Designing a minibinder against a Kordiimonadales cytochrome c

How can a small protein cover a greasy patch while also suiting the charges around it? This site on cytochrome c from Kordiimonadales poses that problem, with leucines, methionines and other nonpolar side chains lying near lysines, arginines and glutamates. Burying nonpolar surface is generally favorable, but taking a charge out of water is costly unless it finds a partner.

The target sequence: MKAEKKNSILKYTAALGAVSASLYLLSYYEAQTLPDMTLHPQNPDLVQRGQVLYSQYCAGCHGDNLEGQPGWQEKKALERRRAPPLDATGKAWRHSDKSLFIMTKFGVHALEGMGTLNSDMPAFEDTLKDEEIVAVLSYVESTWPKGDTDERENTSGPE

The starting binder, a helical protein of 84 residues: MSPEERLNRYVDDDDILFLLSAGLDPERQRRESRKVLRKMRRAARRDPEVKRFILEMLRRARANALTPSQRAHLAWAIREVRGA

Co-folded model of the target and the binder:
């Protein structure tokens, strides 16, 4: 009787621990299934590849010189958001590497629940491989003045 | 004028996008998020309809959060605006 009850309590405790550990690991795994999102703006081969991909997939909206579209700062009700600059005159440099990657891969709409931004920025998850997104964004980041990027808390290492 | 248009007098779409995405890496982006939240809190104090719009936007973004850290960051942002 006592040994059987003690064994049952041990099984409940072990089962609860296993469920808790599994839920923790599933949550941790979901956080870890995102690819390595570290950008390498000082890697010249990656930047060169990123520049080619930028011209193919991004420049049509963001400009050959990362200047964005005219009137990008103006918003009228019900109008689509114009593509902002991706150089230092815009605000992309405020985002972490991880945020830039997620916005590019899944599109701006993945981050909002209401369509407030009216953005035509597409999801590139089915167009560009993860390493190609890293290359494009590494090229973009390489165009930012180094003094300006010190404020980003640029932590391109793994966490 | 819609509440969205009235909010845009304080923050632009890049500010909103930054606040919504900063939770993917919140420790590094907290300072800039506070700057955006100061502007949103100013709008919310002056206009209850704008306050409700900001809170609805943040709550829907939290419901769609991609990571636990983004969810926690948006919960923090909601508390900051609610207390305005």

Every structure and every verdict on binding here comes from computation, not measurement. Each design makes one or more replacements in the template, meaning the best binder so far.

Binder Q29, in a loop, hydrogen-bonds to target S99 and the backbone of target S96. What does Q29→K do?

Result: Predicted binding is about the same, and the template stays. The lysine still rests on S96 and bonds to the backbone of target R94 instead, apparently an even trade of polar contacts.

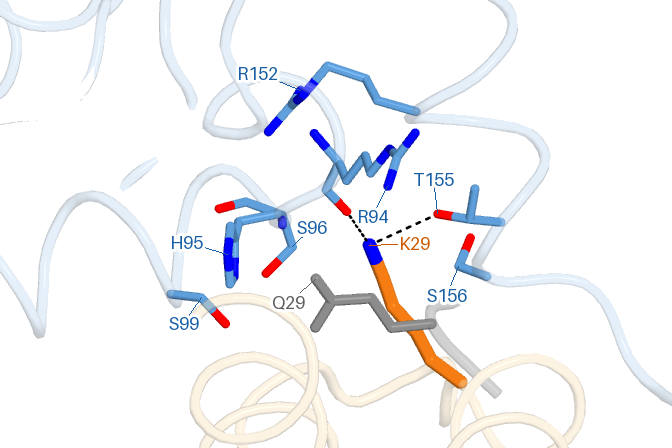
Q29→K near target R94, S96 and S99, with the old side chain in gray, the new one in orange and target residues in blue. Dashes in these pictures mark polar contacts in a single prediction; the discussion ignores those that don't recur across predictions.

Binder N8, in the first helix, only grazes target K75. How does N8→L fare?

Result: It is expected to be neither a stronger nor a weaker binder, and is set aside. The leucine meets target A77, but binder D13 loses its salt bridge to K75, which may offset the added packing.

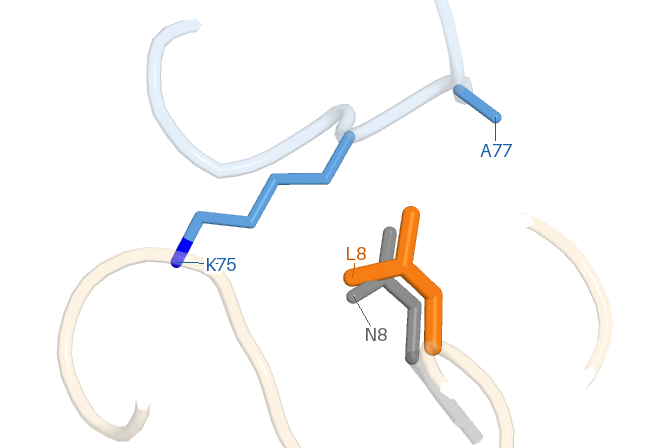
N8→L beside target K75 and A77.

Binder V36, in the third helix, has only a glancing contact with target R94. What follows from V36→P?

Result: The predicted stability of the complex hardly changes, and valine stays. The proline makes no lasting target contact. Binder D15 loses its salt bridge to R94 while binder D14 gains one to target K91, so the acidic residues may compensate for one another.

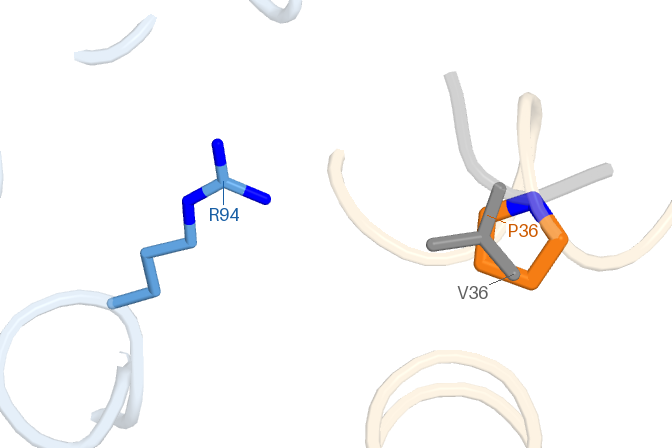
V36→P with target R94.

Binder L17, in the second helix, nestles against target M103, V108 and L117. Binder M57 lies on target M114 and T116, and binder N8 skims target K75. What happens with N8→Q/L17→N/M57→E?

Result: The combination is predicted to weaken binding and is dropped. Binder Q8 remains peripheral, E57 keeps only target M114, and N17 scarcely reaches the target. Lost nonpolar packing at position 17 is a plausible cause, though the replacements cannot be judged separately.

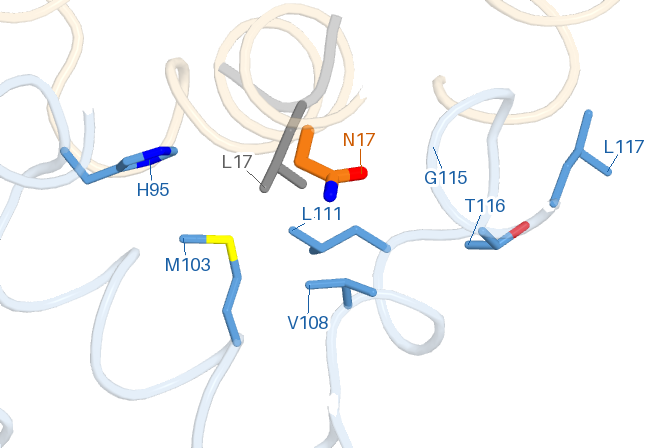
L17→N among target H95, M103, V108 and L117.

Binder D15, in the second helix, forms a salt bridge with target R94. How does the complex respond to D15→Y?

Result: The replacement is predicted to destabilize it severely, so aspartate stays. No reliable binding arrangement emerges, leaving no contacts to read. Tyrosine removes a charge and adds a large ring, and either could be responsible.

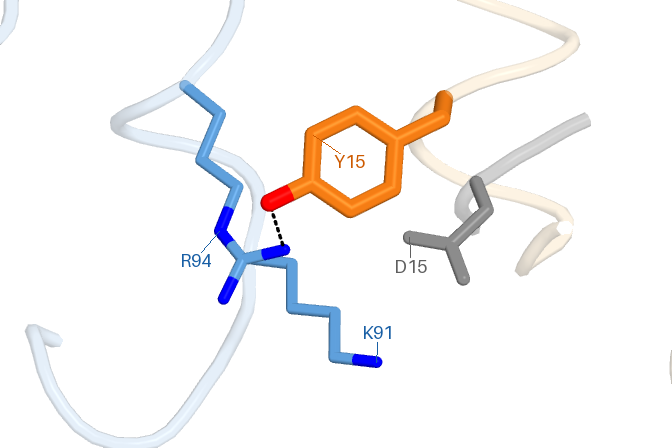
D15→Y with target K91 and R94.

Binder L17 sits on the nonpolar cluster of target M103, V108 and L117. What if it becomes aromatic, through L17→Y?

Result: This design is expected to be a weaker binder, and leucine stays. The tyrosine keeps V108 and L117 but loses M103, and hydrogen bonds from binder S21, L24 and Q29 disappear. The cluster seems to suit leucine's shape better than a rigid ring with a polar tip.

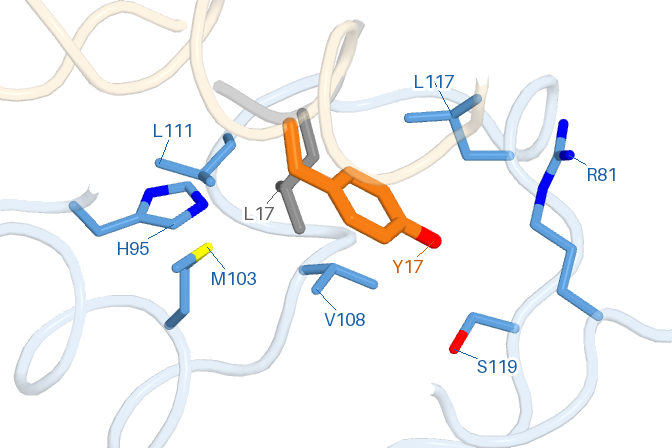
L17→Y among target M103, V108, L111 and L117.

Binder D15 pairs with target R94. What comes of D15→E, which keeps the charge and adds one carbon?

Result: Binding is predicted to weaken, and the template stands. The glutamate holds no steady contact with the target. Since tyrosine also fares poorly, this position probably depends on aspartate's short reach, and charge alone is not enough.

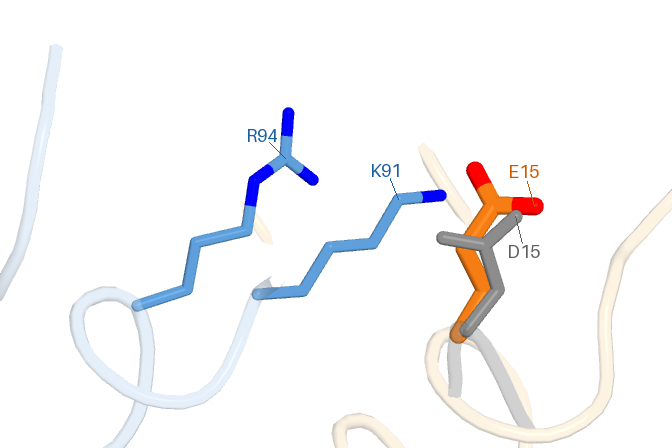
D15→E with target K91 and R94.

Binder D13 forms a salt bridge with target K75 and touches target R81 and L117. What is the effect of D13→Y?

Result: Predicted binding stays level, so the replacement is not kept. The ring lies against target A77, R81 and L117, and the binder's first helix gains contacts. Binder Q29 loses hydrogen bonds, however, which perhaps cancels the gain.

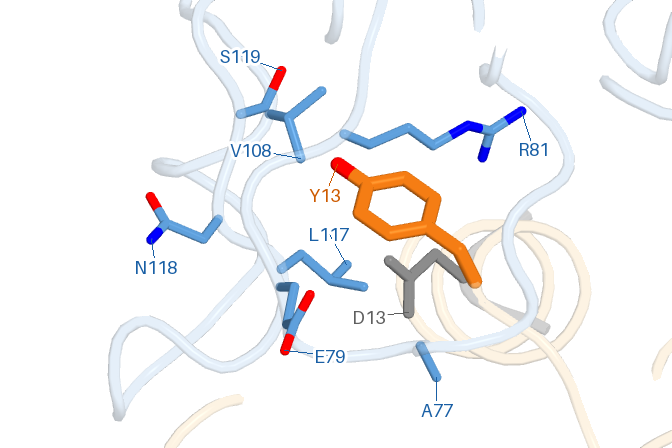
D13→Y near target A77, R81 and L117.

Binder L66, in a loop, lightly brushes target I102, A110 and L111. What does L66→F change?

Result: It is predicted to strengthen binding, and this design becomes the template. The phenylalanine settles against those residues and also reaches target F106. The larger side chain likely buries nonpolar surface that leucine only approaches, outweighing the hydrogen bonds lost at binder L24 and Q29.

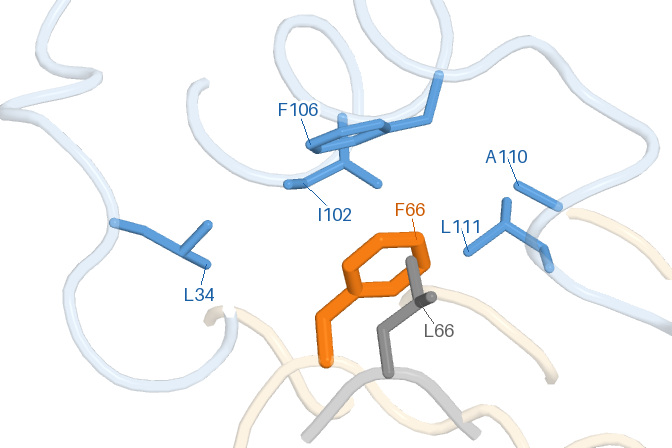
L66→F with target I102, F106, A110 and L111.

Binder R31, in the third helix, sits at the fringe of target E153, N154 and E159. What does reversing its charge with R31→E do?

Result: Little changes in predicted binding, and arginine stays. The glutamate has no persistent target contact, which suggests that this position is too loosely engaged for its charge to matter much.

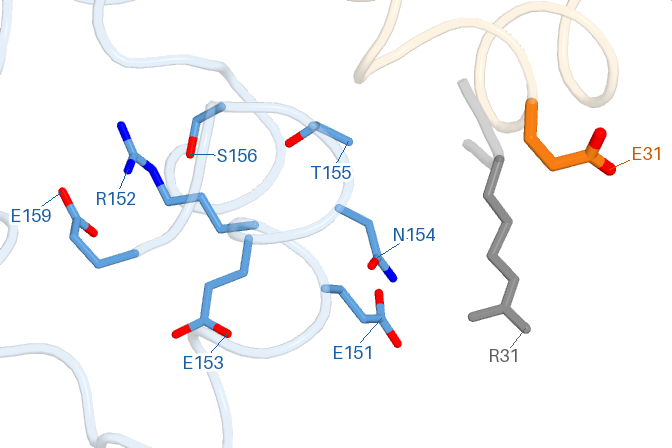
R31→E with target E153, N154 and E159.

In the present template, binder Q29 only skirts target R94, H95, S96 and R152. How does Q29→K fare in this setting?

Result: The complex is predicted to be about as stable as before, and the template is unchanged. Lysine again touches S96 and bonds to the R94 backbone, contacts that appear to add little.

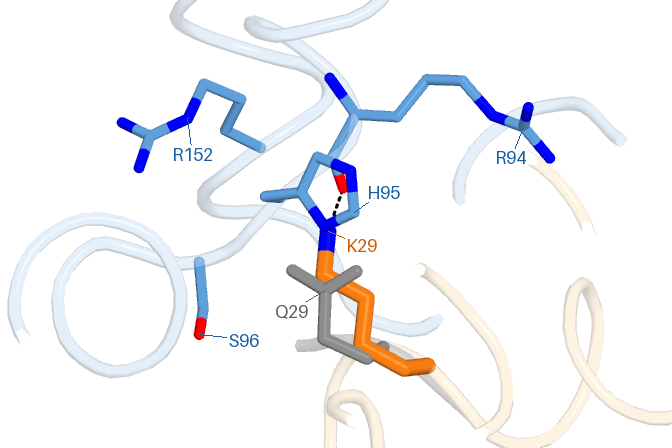
Q29→K near target R94, H95, S96 and R152.

Binder E4 now rests on target T116, while binder N8 and Q29 have only faint contacts, with target K75 and around target S96 respectively. What about E4→I/N8→L/Q29→K?

Result: Together they are predicted to stabilize the complex, and all three enter the template. Binder I4 stays on T116, L8 remains marginal, and K29 reaches target T155. These contacts do not clearly explain the gain. N8→L and Q29→K are each neutral alone in the earlier designs, but E4→I is untested alone, so none can take the credit.

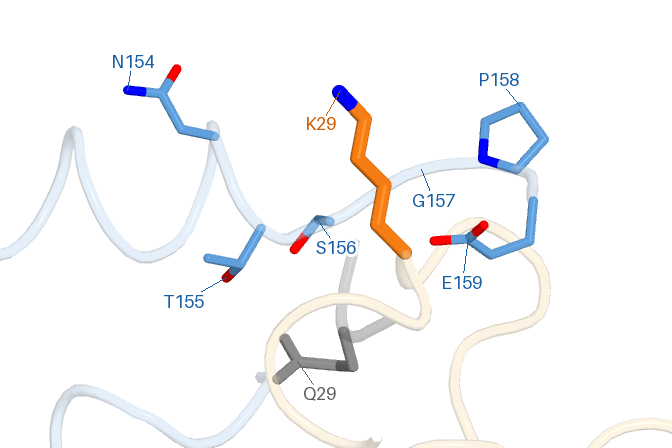
Q29→K near target T155, S156 and E159, with the old binder laid onto the new pose.

Binder F18, in the second helix, lies against target R94 and H95. What does adding a hydroxyl, F18→Y, do?

Result: The design is expected to be a stronger binder and becomes the template. Tyrosine keeps the same partners, and binder P26 now touches target K98. The hydroxyl may suit these polar surroundings, but no new hydrogen bond appears to support that idea.

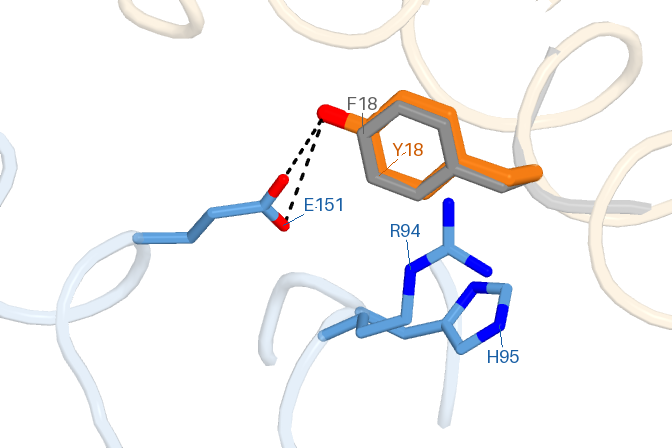
F18→Y with target R94, H95 and E151.

Binder K29 now touches E159, at the end of the target chain. What happens with K29→E?

Result: The reversal is predicted to destabilize the complex, so lysine stays. The glutamate leaves E159 and only grazes target S96, and binder P26 and F66 lose some packing. Given that glutamine and lysine perform alike here, repulsion from the target's acidic tail is a likelier cause than the loss of lysine itself.

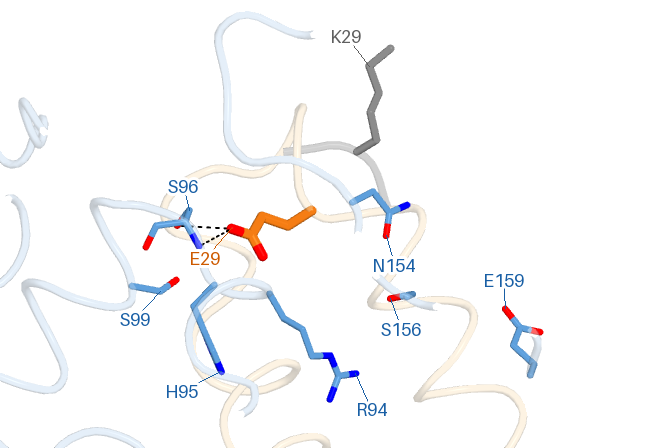
K29→E with target S96, N154 and E159.

Binder L24 leans on target K98 and I102, binder K29 on target E159, and binder E32 sits near the like charge of target E151. What follows from L24→K/K29→R/E32→Y?

Result: Binding is predicted to weaken sharply, and the design is discarded. It has no dependable pose to inspect. A lysine at position 24 could both sacrifice nonpolar packing and repel K98, but the other replacements may share the blame.

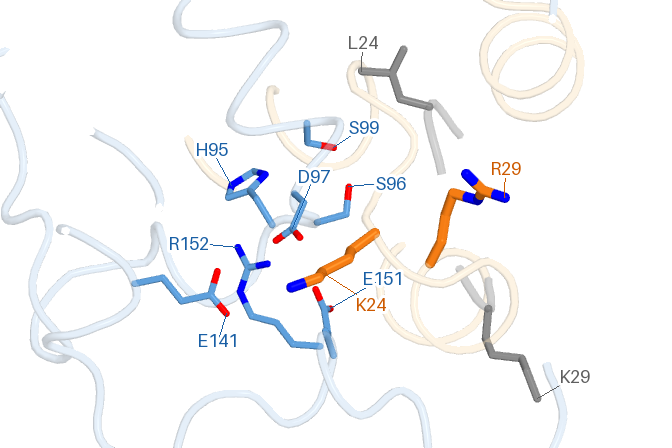
L24→K/K29→R with target S96, S99 and E151, the variant laid onto the earlier design's pose.

Binder L20 contacts target L111 and E112. Binder S21 hydrogen-bonds to target S99 and touches L111, which binder Q70 just reaches. How does L20→W/S21→A/Q70→H fare?

Result: A weaker binder is expected, and the template holds. The tryptophan spreads over target M103, V108, A110 and L111, the alanine meets M103 but lacks serine's side-chain bond, and the histidine makes no stable contact. Binder D14 swaps its bonds to target R94 and H95 for a salt bridge to target R81. The extra packing may not repay the disturbed polar contacts, though no single replacement is isolated.

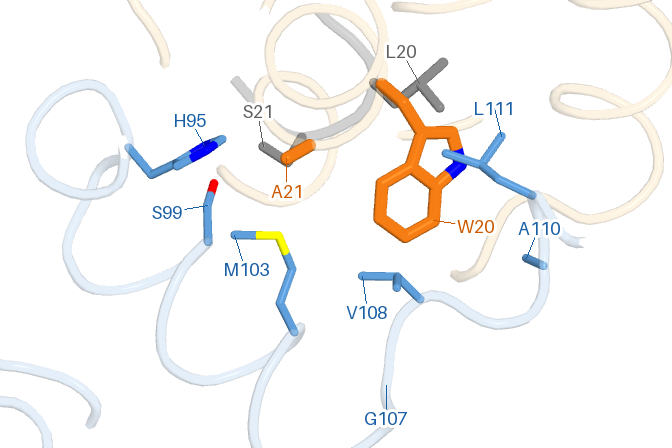
L20→W/S21→A among target S99, M103, V108 and L111.

Binder D13 now forms a salt bridge with target R81. What does D13→W bring?

Result: No clear shift in binding is predicted, and aspartate stays. The tryptophan touches target R81, E112, T116 and L117. As with tyrosine here, packing by a ring seems roughly to balance the lost salt bridge.

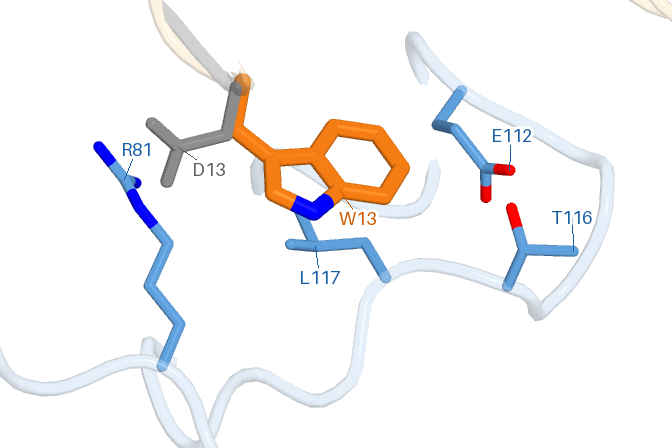
D13→W with target R81, E112, T116 and L117.

Binder E5, in the first helix, rests against target L78. What does removing its charge with E5→Q do?

Result: Predicted stability is essentially unchanged, and glutamate stays. Glutamine keeps the L78 contact, which presumably does not depend on charge.

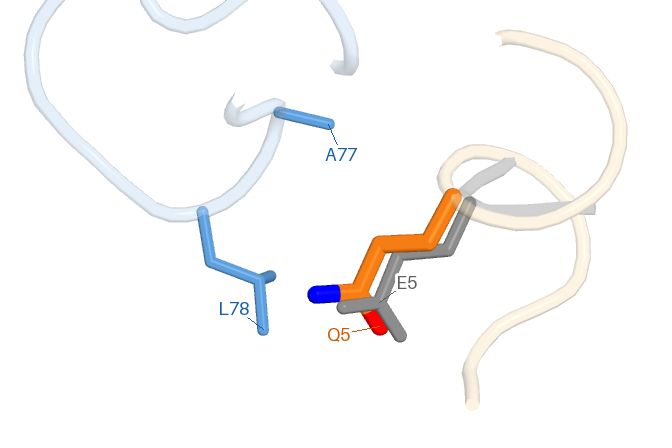
E5→Q beside target A77 and L78.

The best design overall carries E4→I/N8→L/F18→Y/Q29→K/L66→F. Its interface is modelled with confidence, and it is expected to be a much stronger binder than the starting design.

Its sequence: MSPIERLLRYVDDDDILYLLSAGLDPERKRRESRKVLRKMRRAARRDPEVKRFILEMLRRARANAFTPSQRAHLAWAIREVRGA

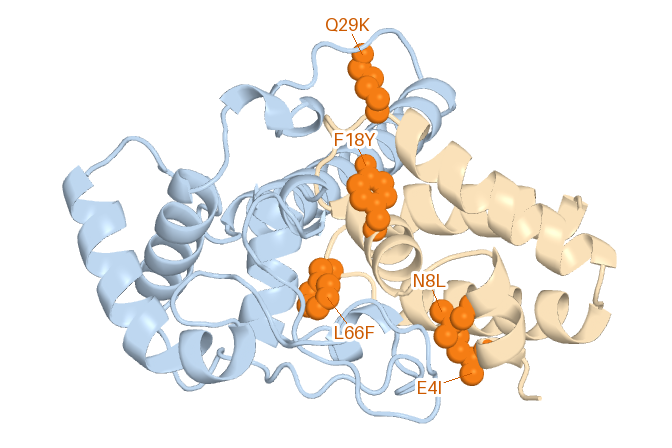
The whole final complex, with the target in pale blue, the binder in pale orange and the side chains that differ from the start as orange spheres.

What, then, does this target want from a binder? The predictions favor well-fitted nonpolar side chains over its greasy patch: leucine at binder position 17 against target M103, V108 and L117, and phenylalanine at 66 against target I102, F106, A110 and L111. Binder L20 and L24 extend that surface, and S21 bonds to target S99, although these three are tested only in combinations. At the charged rim, the predictions favor a short aspartate at binder position 15 for target R94, and tyrosine at 18 against target R94 and H95. Binder I4, L8 and K29 are favored as a set.

The predictions argue against a longer side chain at binder position 15, tyrosine or possibly a small polar residue at 17, a negative charge at 29 and, less certainly, a positive charge at 24. Binder positions 5, 13, 31 and 36 tolerate the replacements tried but gain nothing from them, so a larger side chain with more contacts is not enough to raise predicted affinity.